# Side-chain substitutions in a minibinder against a Trichoderma SSCRP protein

The binder covers a patch of the Trichoderma SSCRP protein where hydrophobic side chains on strands and loops lie among glycines and polar groups. It is a 76-residue minibinder that meets this surface with its first and third helices.

Target sequence: MKARAAIALVAGLLANTSTAQTSLGELSFGSPQCGSGKLNNINAADCNTAIPQLLAAHCSGGVCSIPAATGGALESAISVLVGKCEVFIGAFADGKAVTFNEDSVQQAFPGFISQCLATSGGFGSPILISTDGVIRLVISNGQSGGG

Starting binder: QTLKQRVRKLLFKIYKDAVKEIIEAKSLEELEKVKKKYEKKFKKLENSAAAKEVPTIFETFEALVGQKKDELKAQQ

Computed backbone of the complex, before any changes:
Amino acid sequence: MKARAAIALVAGLLANTSTAQTSLGELSFGSPQCGSGKLNNINAADCNTAIPQLLAAHCSGGVCSIPAATGGALESAISVLVGKCEVFIGAFADGKAVTFNEDSVQQAFPGFISQCLATSGGFGSPILISTDGVIRLVISNGQSGGG
Amino acid sequence: QTLKQRVRKLLFKIYKDAVKEIIEAKSLEELEKVKKKYEKKFKKLENSAAAKEVPTIFETFEALVGQKKDELKAQQ
């Protein structure tokens, strides 16, 4: 007697589970936070190799994607390690999948690298955050604790 | 529905509230008050199972305060 209503409700629920994604578009970043504490031993040449690999792996048509987090994590993320540089892009979007414009991060990385890995070296794991607090760019040496 | 999921949602809400107040801070003195306020809130959750899965949220909060501090100094 109520089978038709139950079928319709099931179809509606299935539609709601397939498309959870946050589109951020263009990003603006604040100033790099180069860190303090222990010397980070990050290799800038390795970072310059890692960044194109990360973008090629996750970006298409000028748009980058971060897949939804697993295991209940708050932050969805992508990363690549080359030698003594791990490049990480994370999103605080409650673990949801996220998209953003490739140009925004591609334009941000060179200044981030040069400022934090200049001749004086750096400490900790340098961080650069979008002005809305959602996207963070992090580089580390890829060794125990990134630091 | 689990306790860990509830704490995770609370931690994310605290972070989002902190971001809003950091963006709205108009002086270094106001920013320092915001920093101390949210450090206390994060400290209450730092030993939770959910917080141990997202240690980066604390580092990110500190970095965002640093970014805002740099912005306010440039305006002075």

All structures and effects described here come from computational prediction of the interface, not from measurement.

At the start, binder helix 1 places R8, F12 and Y15 against target residues including L74 and F92. Helix 3 runs from T56, beside target E75 and R136, past target I129 to D70, beside target S31 and Q33. Each design makes substitutions in the incumbent, the best binder so far, and is compared with it.

## V to G at position 19

The design with glycine at 19 underperforms in silico. Binder V19 only grazes target D132 and G133, and glycine keeps no lasting contact, although binder I23 now rests against target D132. Glycine also tends to destabilize helices, which may add to the cost. The starting binder remains the incumbent.

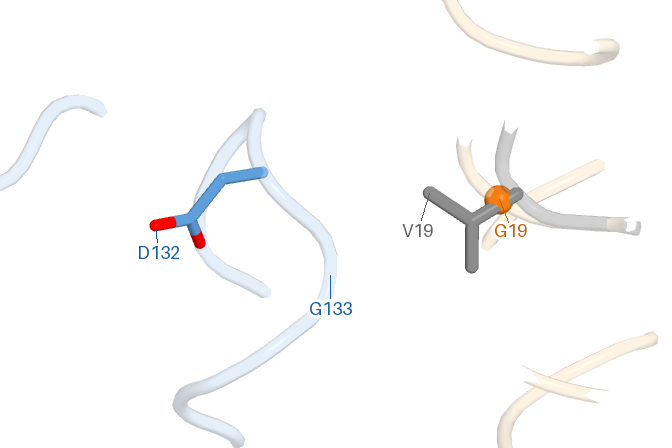
V to G at position 19 beside target D132 and G133, with the old side chain gray, the new one orange and target residues blue. Each close-up shows one of several predicted models, with close polar atoms joined by dashes; the description keeps to bonds found in a majority of the models.

## G to E at position 66

Glutamate at 66 is predicted to be harmful. It rests against target Q33, which the glycine hardly reaches. The added contact does not explain the loss, and G66 stays.

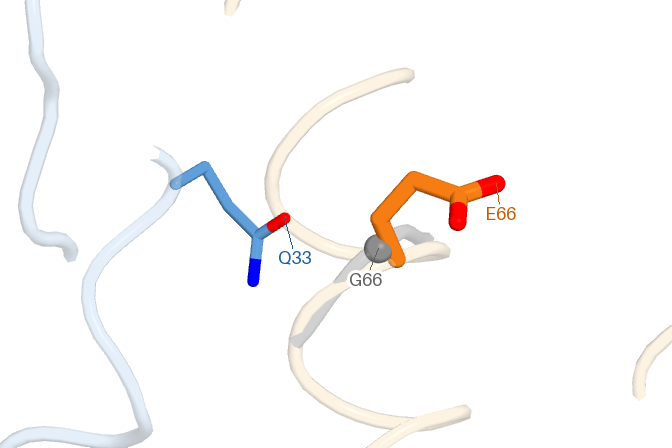
G to E at position 66, with target Q33.

## R to L at position 8, V to I at 19, L to E at 64 and Q to H at 67

The predicted effect is strongly negative, and no reliable bound structure emerges. In the incumbent, R8 and Q67 hydrogen-bond to the backbone of target G72 and I129, respectively, while L64 lies against target I129. Leucine cannot supply arginine's hydrogen bond, and glutamate brings charge to a hydrophobic contact. Either could matter, but the four discarded substitutions cannot be judged separately.

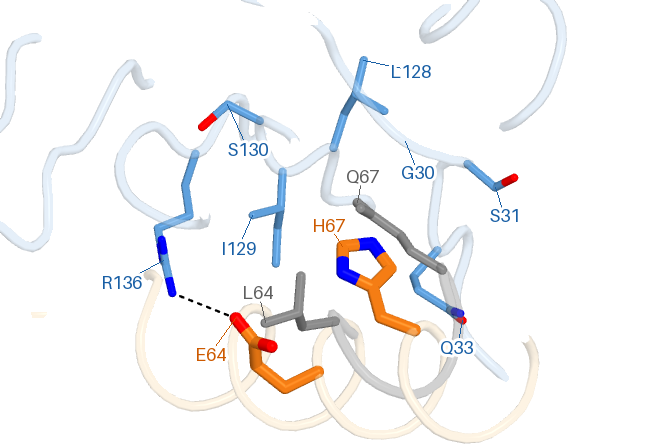
Q to H at position 67 and L to E at 64, with target residues including Q33 and I129.

## L to Y at position 11, I to L at 57, A to G at 63 and L to R at 64

This combination is expected to hurt badly and is dropped. Its placement on the target is too uncertain to read new contacts. It alters the binder's nonpolar contacts with target F92 (I57), Q33 and I127 (A63), and I129 (L64). Losing a methyl group at 63 and gaining a charge at 64 are plausible causes.

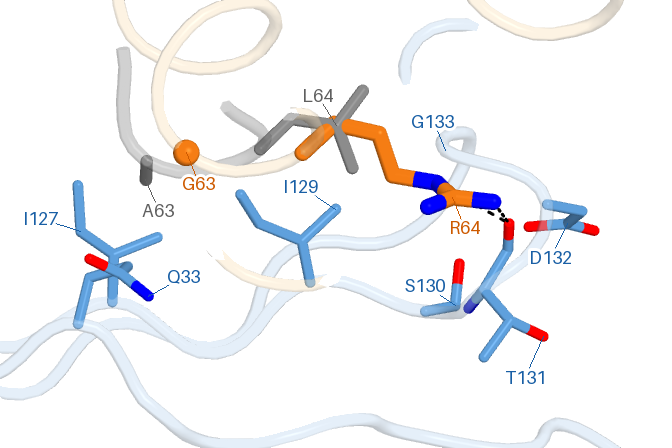
L to R at position 64 and A to G at 63, with target residues including Q33, I127 and I129.

## R to K at position 8, T to I at 56, F to Y at 58 and Q to Y at 67

The design underperforms severely in silico, with no dependable binding geometry, so the incumbent stands. Isoleucine lacks the hydroxyl with which binder T56 can hydrogen-bond to target E75 and R136. The backbone-bonding side chains at 8 and 67 also change, whereas F58 has no regular contact to lose. Several polar links may therefore be disturbed at once.

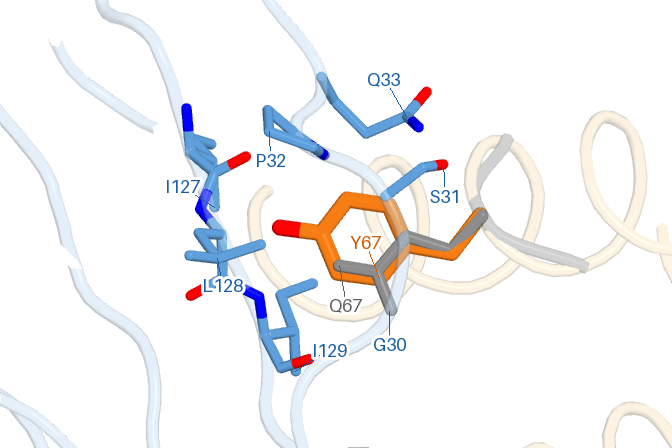
Q to Y at position 67, overlaid on the incumbent's pose, with target residues including G30, Q33 and I129.

## D to E at position 70

Lengthening this acidic side chain has a negative predicted effect. Binder D70 hydrogen-bonds to target S31 and Q33, but glutamate makes neither bond and merely brushes S31. The charge is unchanged, so the site appears sensitive to reach: one extra methylene seems to misplace the carboxylate. D70 is retained.

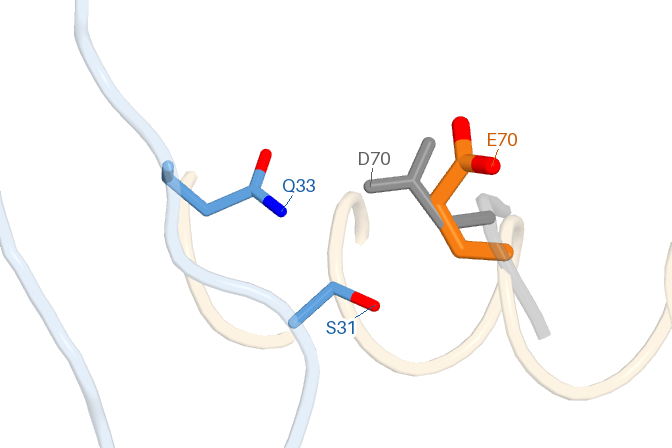
D to E at position 70, with target S31 and Q33.

## Y to F at position 15

Phenylalanine at 15 is predicted to be harmless, though no improvement, and the incumbent keeps tyrosine. The ring still lies against target F92, but the hydrogen bond to the backbone of target G133 goes with the hydroxyl. Meanwhile, binder R8 gains a backbone hydrogen bond to target A73 and a salt bridge with target D94, and binder I23 meets target D132. The lost bond is either minor or offset by these gains.

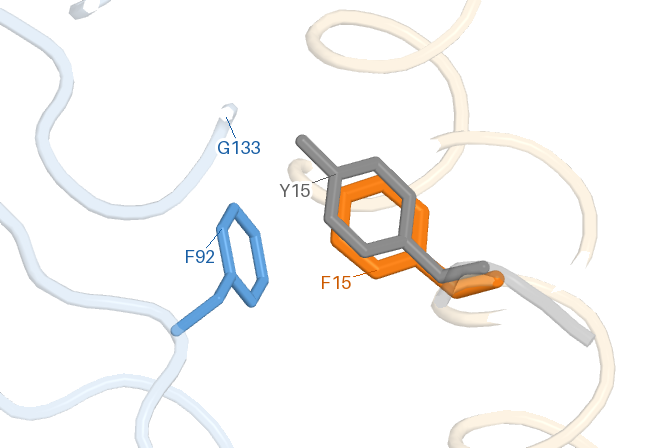
Y to F at position 15, with target F92 and G133.

## Q to N at position 67

Shortening this amide is expected to hurt greatly. Binder Q67 lies against target G30, Q33 and I129 and hydrogen-bonds to the I129 backbone. Asparagine instead bonds to the backbone of target S31, and binder D70 loses both of its hydrogen bonds. A new contact between binder V54 and target F92 does not compensate. Glutamine's length seems to support the whole local network, and Q67 stays.

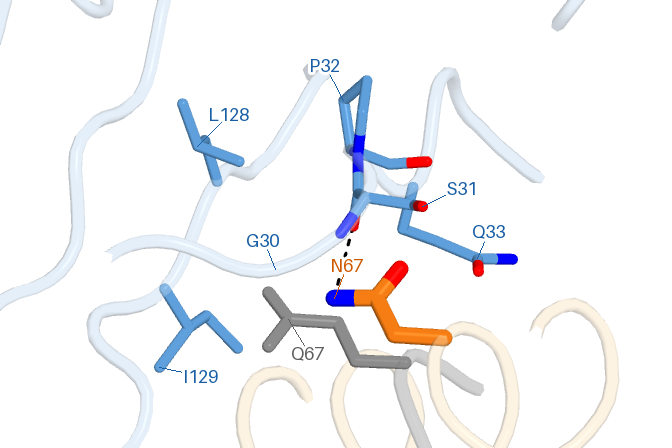
Q to N at position 67, with target residues including S31, Q33 and I129.

## R to H at position 8, L to Q at 64 and D to N at 70

These three substitutions are predicted to be very harmful and are set aside. The complex is too uncertain to interpret. Histidine may fall short of the target G72 backbone, glutamine offers target I129 a more polar partner, and asparagine removes the charge beside target S31 and Q33.

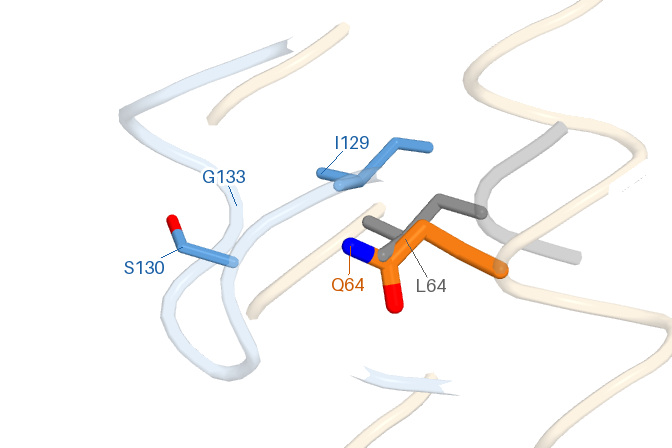
L to Q at position 64, with target I129, S130 and G133.

## T to F at position 60, A to Q at 63, Q to T at 67 and D to Y at 70

Here too the predicted effect is sharply negative, with no trustworthy complex, and the incumbent holds. Binder T60 sits among target F92, I129 and R136, and A63 against target Q33 and I127, so larger residues may crowd both sites. The design also replaces both side chains of the polar network at 67 and 70.

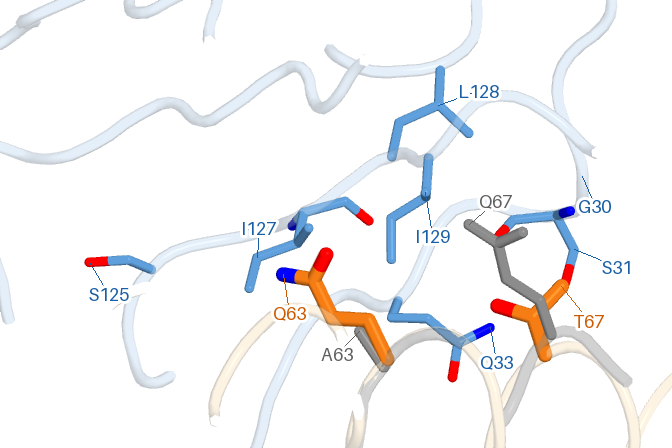
Q to T at position 67 and A to Q at 63, overlaid on the incumbent's pose, with target residues including Q33, I127 and I129.

## L to M at position 11, Y to L at 15 and I to M at 57

This set underperforms in silico and is not kept. Binder M11 loses a faint contact with target L74. L15 still meets target F92 but cannot bond to target G133, while M57 reaches both target L74 and F92.

Helix 3 also changes partners. Binder E59 gains contact with target I127 and a salt bridge with target R136, but T56 and T60 no longer lie against R136, and T60 leaves target I129. The losses apparently outweigh the gains.

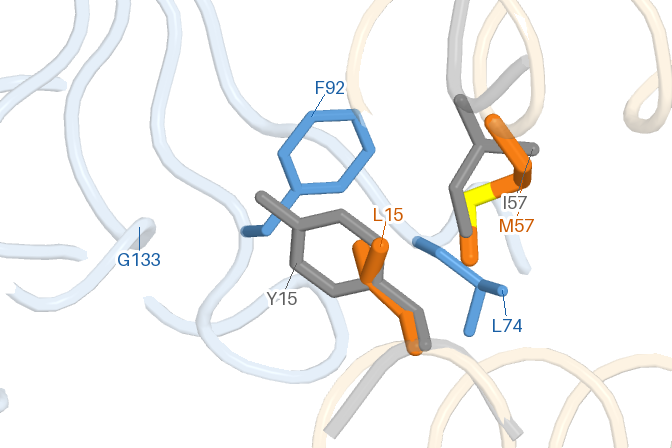
Y to L at position 15 and I to M at 57, with target L74, F92 and G133.

## Y to D at position 15, I to L at 23, E to Q at 59 and A to K at 63

The four together are expected to do serious harm, and the modelled complex is unreliable. Binder I23 and E59 have little or no contact in the incumbent, so suspicion falls on the other two sites. Aspartate replaces a ring beside target F92, and lysine adds bulk and charge beside target I127. None is carried forward.

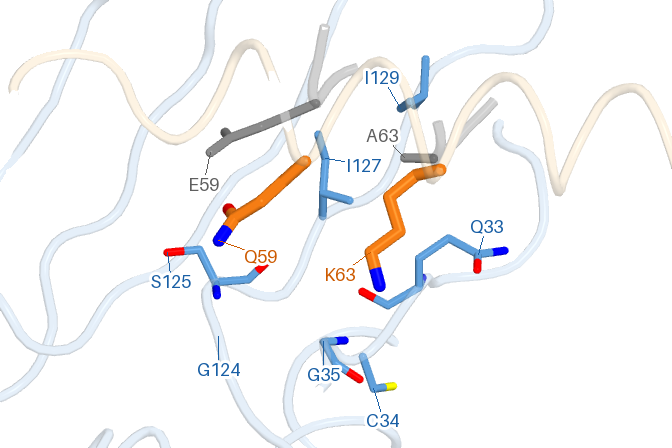
A to K at position 63 and E to Q at 59, with target residues including Q33, S125 and I127.

## I to E at position 57

With glutamate at 57, the design outperforms in silico and becomes the incumbent. Binder I57 lies against target F92, which glutamate only skims. Binder T56 now meets F92, and K9 meets target L74. However, R8 loses its hydrogen bond to target G72, and T56 and T60 no longer rest against target R136. The interface seems to resettle, but these contacts do not clearly explain the gain.

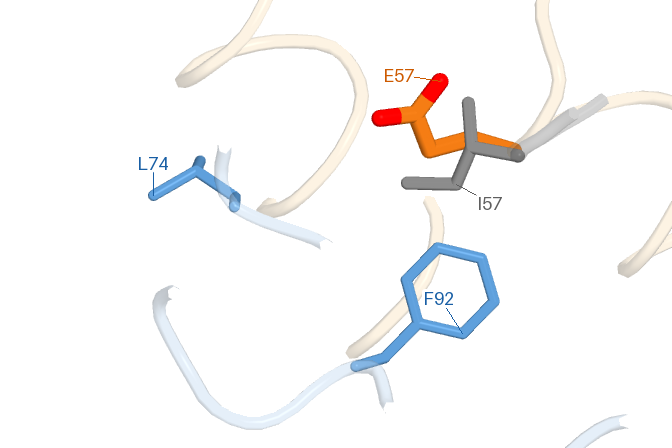
I to E at position 57, with target L74 and F92.

## Q to L at position 5, R to W at 8, E to K at 57 and T to D at 60

The predicted effect is heavily negative, so the E57 design remains the incumbent. Binder K57 forms a salt bridge with target E75 but sits near the like charge of target R136. D60 mirrors it, pairing with R136 while approaching E75, and gives up threonine's contacts with target F92 and I129. Repulsion may thus offset each bridge.

W8 makes only glancing contact with target G72 and L74, and position 5 stays clear of the target. The contacts recently gained by binder K9 and T56 also disappear.

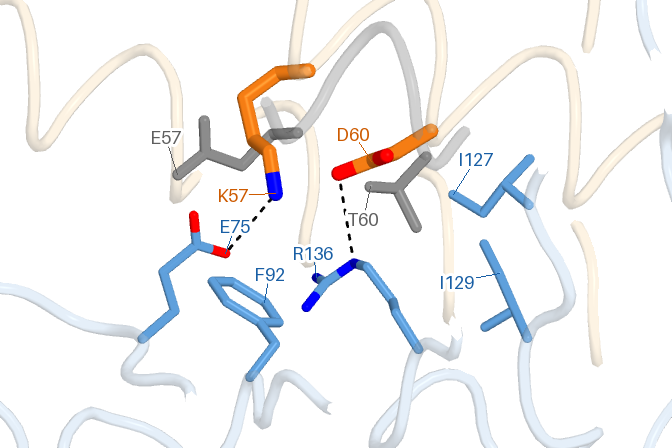
T to D at position 60 and E to K at 57, with target residues including E75, F92 and R136.

## E to I at position 57, F to K at 58 and L to M at 64

This trio is predicted to be helpful and yields a new incumbent. The restored I57 lies against target F92 again, and position 58 has no stable contact before or after. M64 keeps leucine's contact with target I129 and extends to target G133, as a flexible nonpolar chain can.

Binder R8 now hydrogen-bonds to the backbone of target G71 and G72, while K9 leaves target L74 and K16 loses a salt bridge with target D94. Methionine is a plausible contributor, but its effect is not isolated.

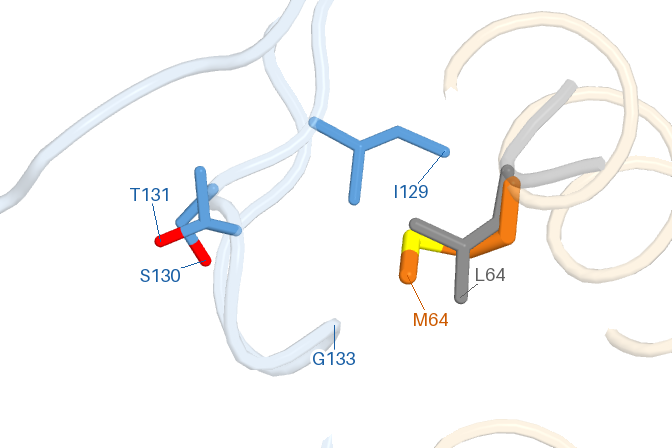
L to M at position 64, with target I129, S130, T131 and G133.

## R to V at position 8, Y to L at 15 and I to F at 57

The design falls far short of the incumbent in silico, with no credible bound arrangement, and is discarded. Valine cannot replace R8's bonds to target G71 and G72, nor leucine Y15's bond to target G133. Phenylalanine may also crowd target F92.

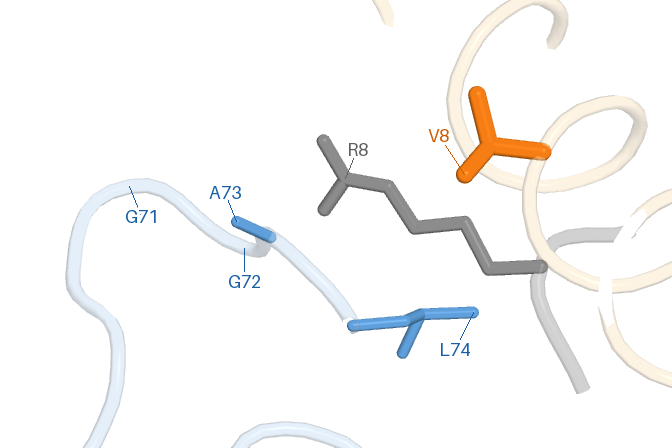
R to V at position 8, with target G71, G72, A73 and L74.

## F to Y at position 12, A to P at 49, K to R at 52 and P to A at 55

These substitutions are expected to help, and all four are kept. Binder Y12 retains contact with target L74, A93 and D94 but leaves F92. R52 lightly touches target G147, while P49 and A55, like their predecessors, make no lasting contact.

Binder E53 gains a hydrogen bond to the backbone of target L74. Removing a proline from helix 3 and placing one in the preceding loop may reshape the start of that helix, although no single substitution can be credited.

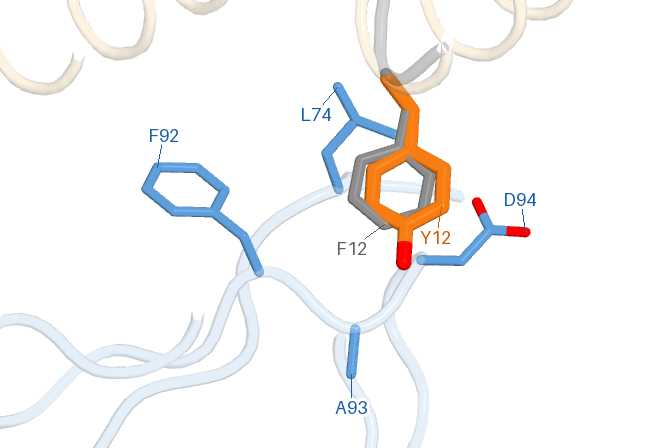
F to Y at position 12, with target L74, F92, A93 and D94.

## What the target wants from a binder

That last design is the best overall, far outperforming the start in silico with a confidently predicted interface. It differs from the start by Y12, P49, R52, A55, K58 and M64.

Final binder: QTLKQRVRKLLYKIYKDAVKEIIEAKSLEELEKVKKKYEKKFKKLENSPAAREVATIKETFEAMVGQKKDELKAQQ

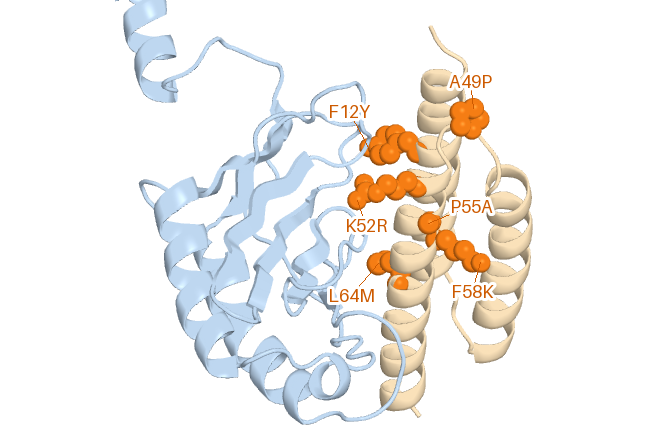
The final complex, with the target pale blue, the binder pale orange and side chains that differ from the start as orange spheres.

On helix 1, the predictions favor aromatic rings at 12 and 15, against target L74 and F92 respectively, with the hydroxyl at 15 optional. Valine is preferred to glycine at 19. Arginine at 8 reaches the backbone of target G71 and G72, though its replacements fare poorly only as parts of larger sets.

On helix 3, the clearest predicted preferences are glutamine at 67 and aspartate at 70, facing the target loop from G30 to Q33. A single methylene less at 67 or more at 70 is unfavorable. Grouped substitutions suggest, less firmly, small residues at 60 and 63 and a nonpolar chain such as methionine at 64, around target F92, I127 and I129. Position 57 accepts isoleucine or glutamate, and E53 adds a backbone hydrogen bond in the final model.

The predictions discourage glutamate at 66 and, more tentatively, polar residues at 64, bulk at 60 and 63, and charges placed close to both target E75 and R136.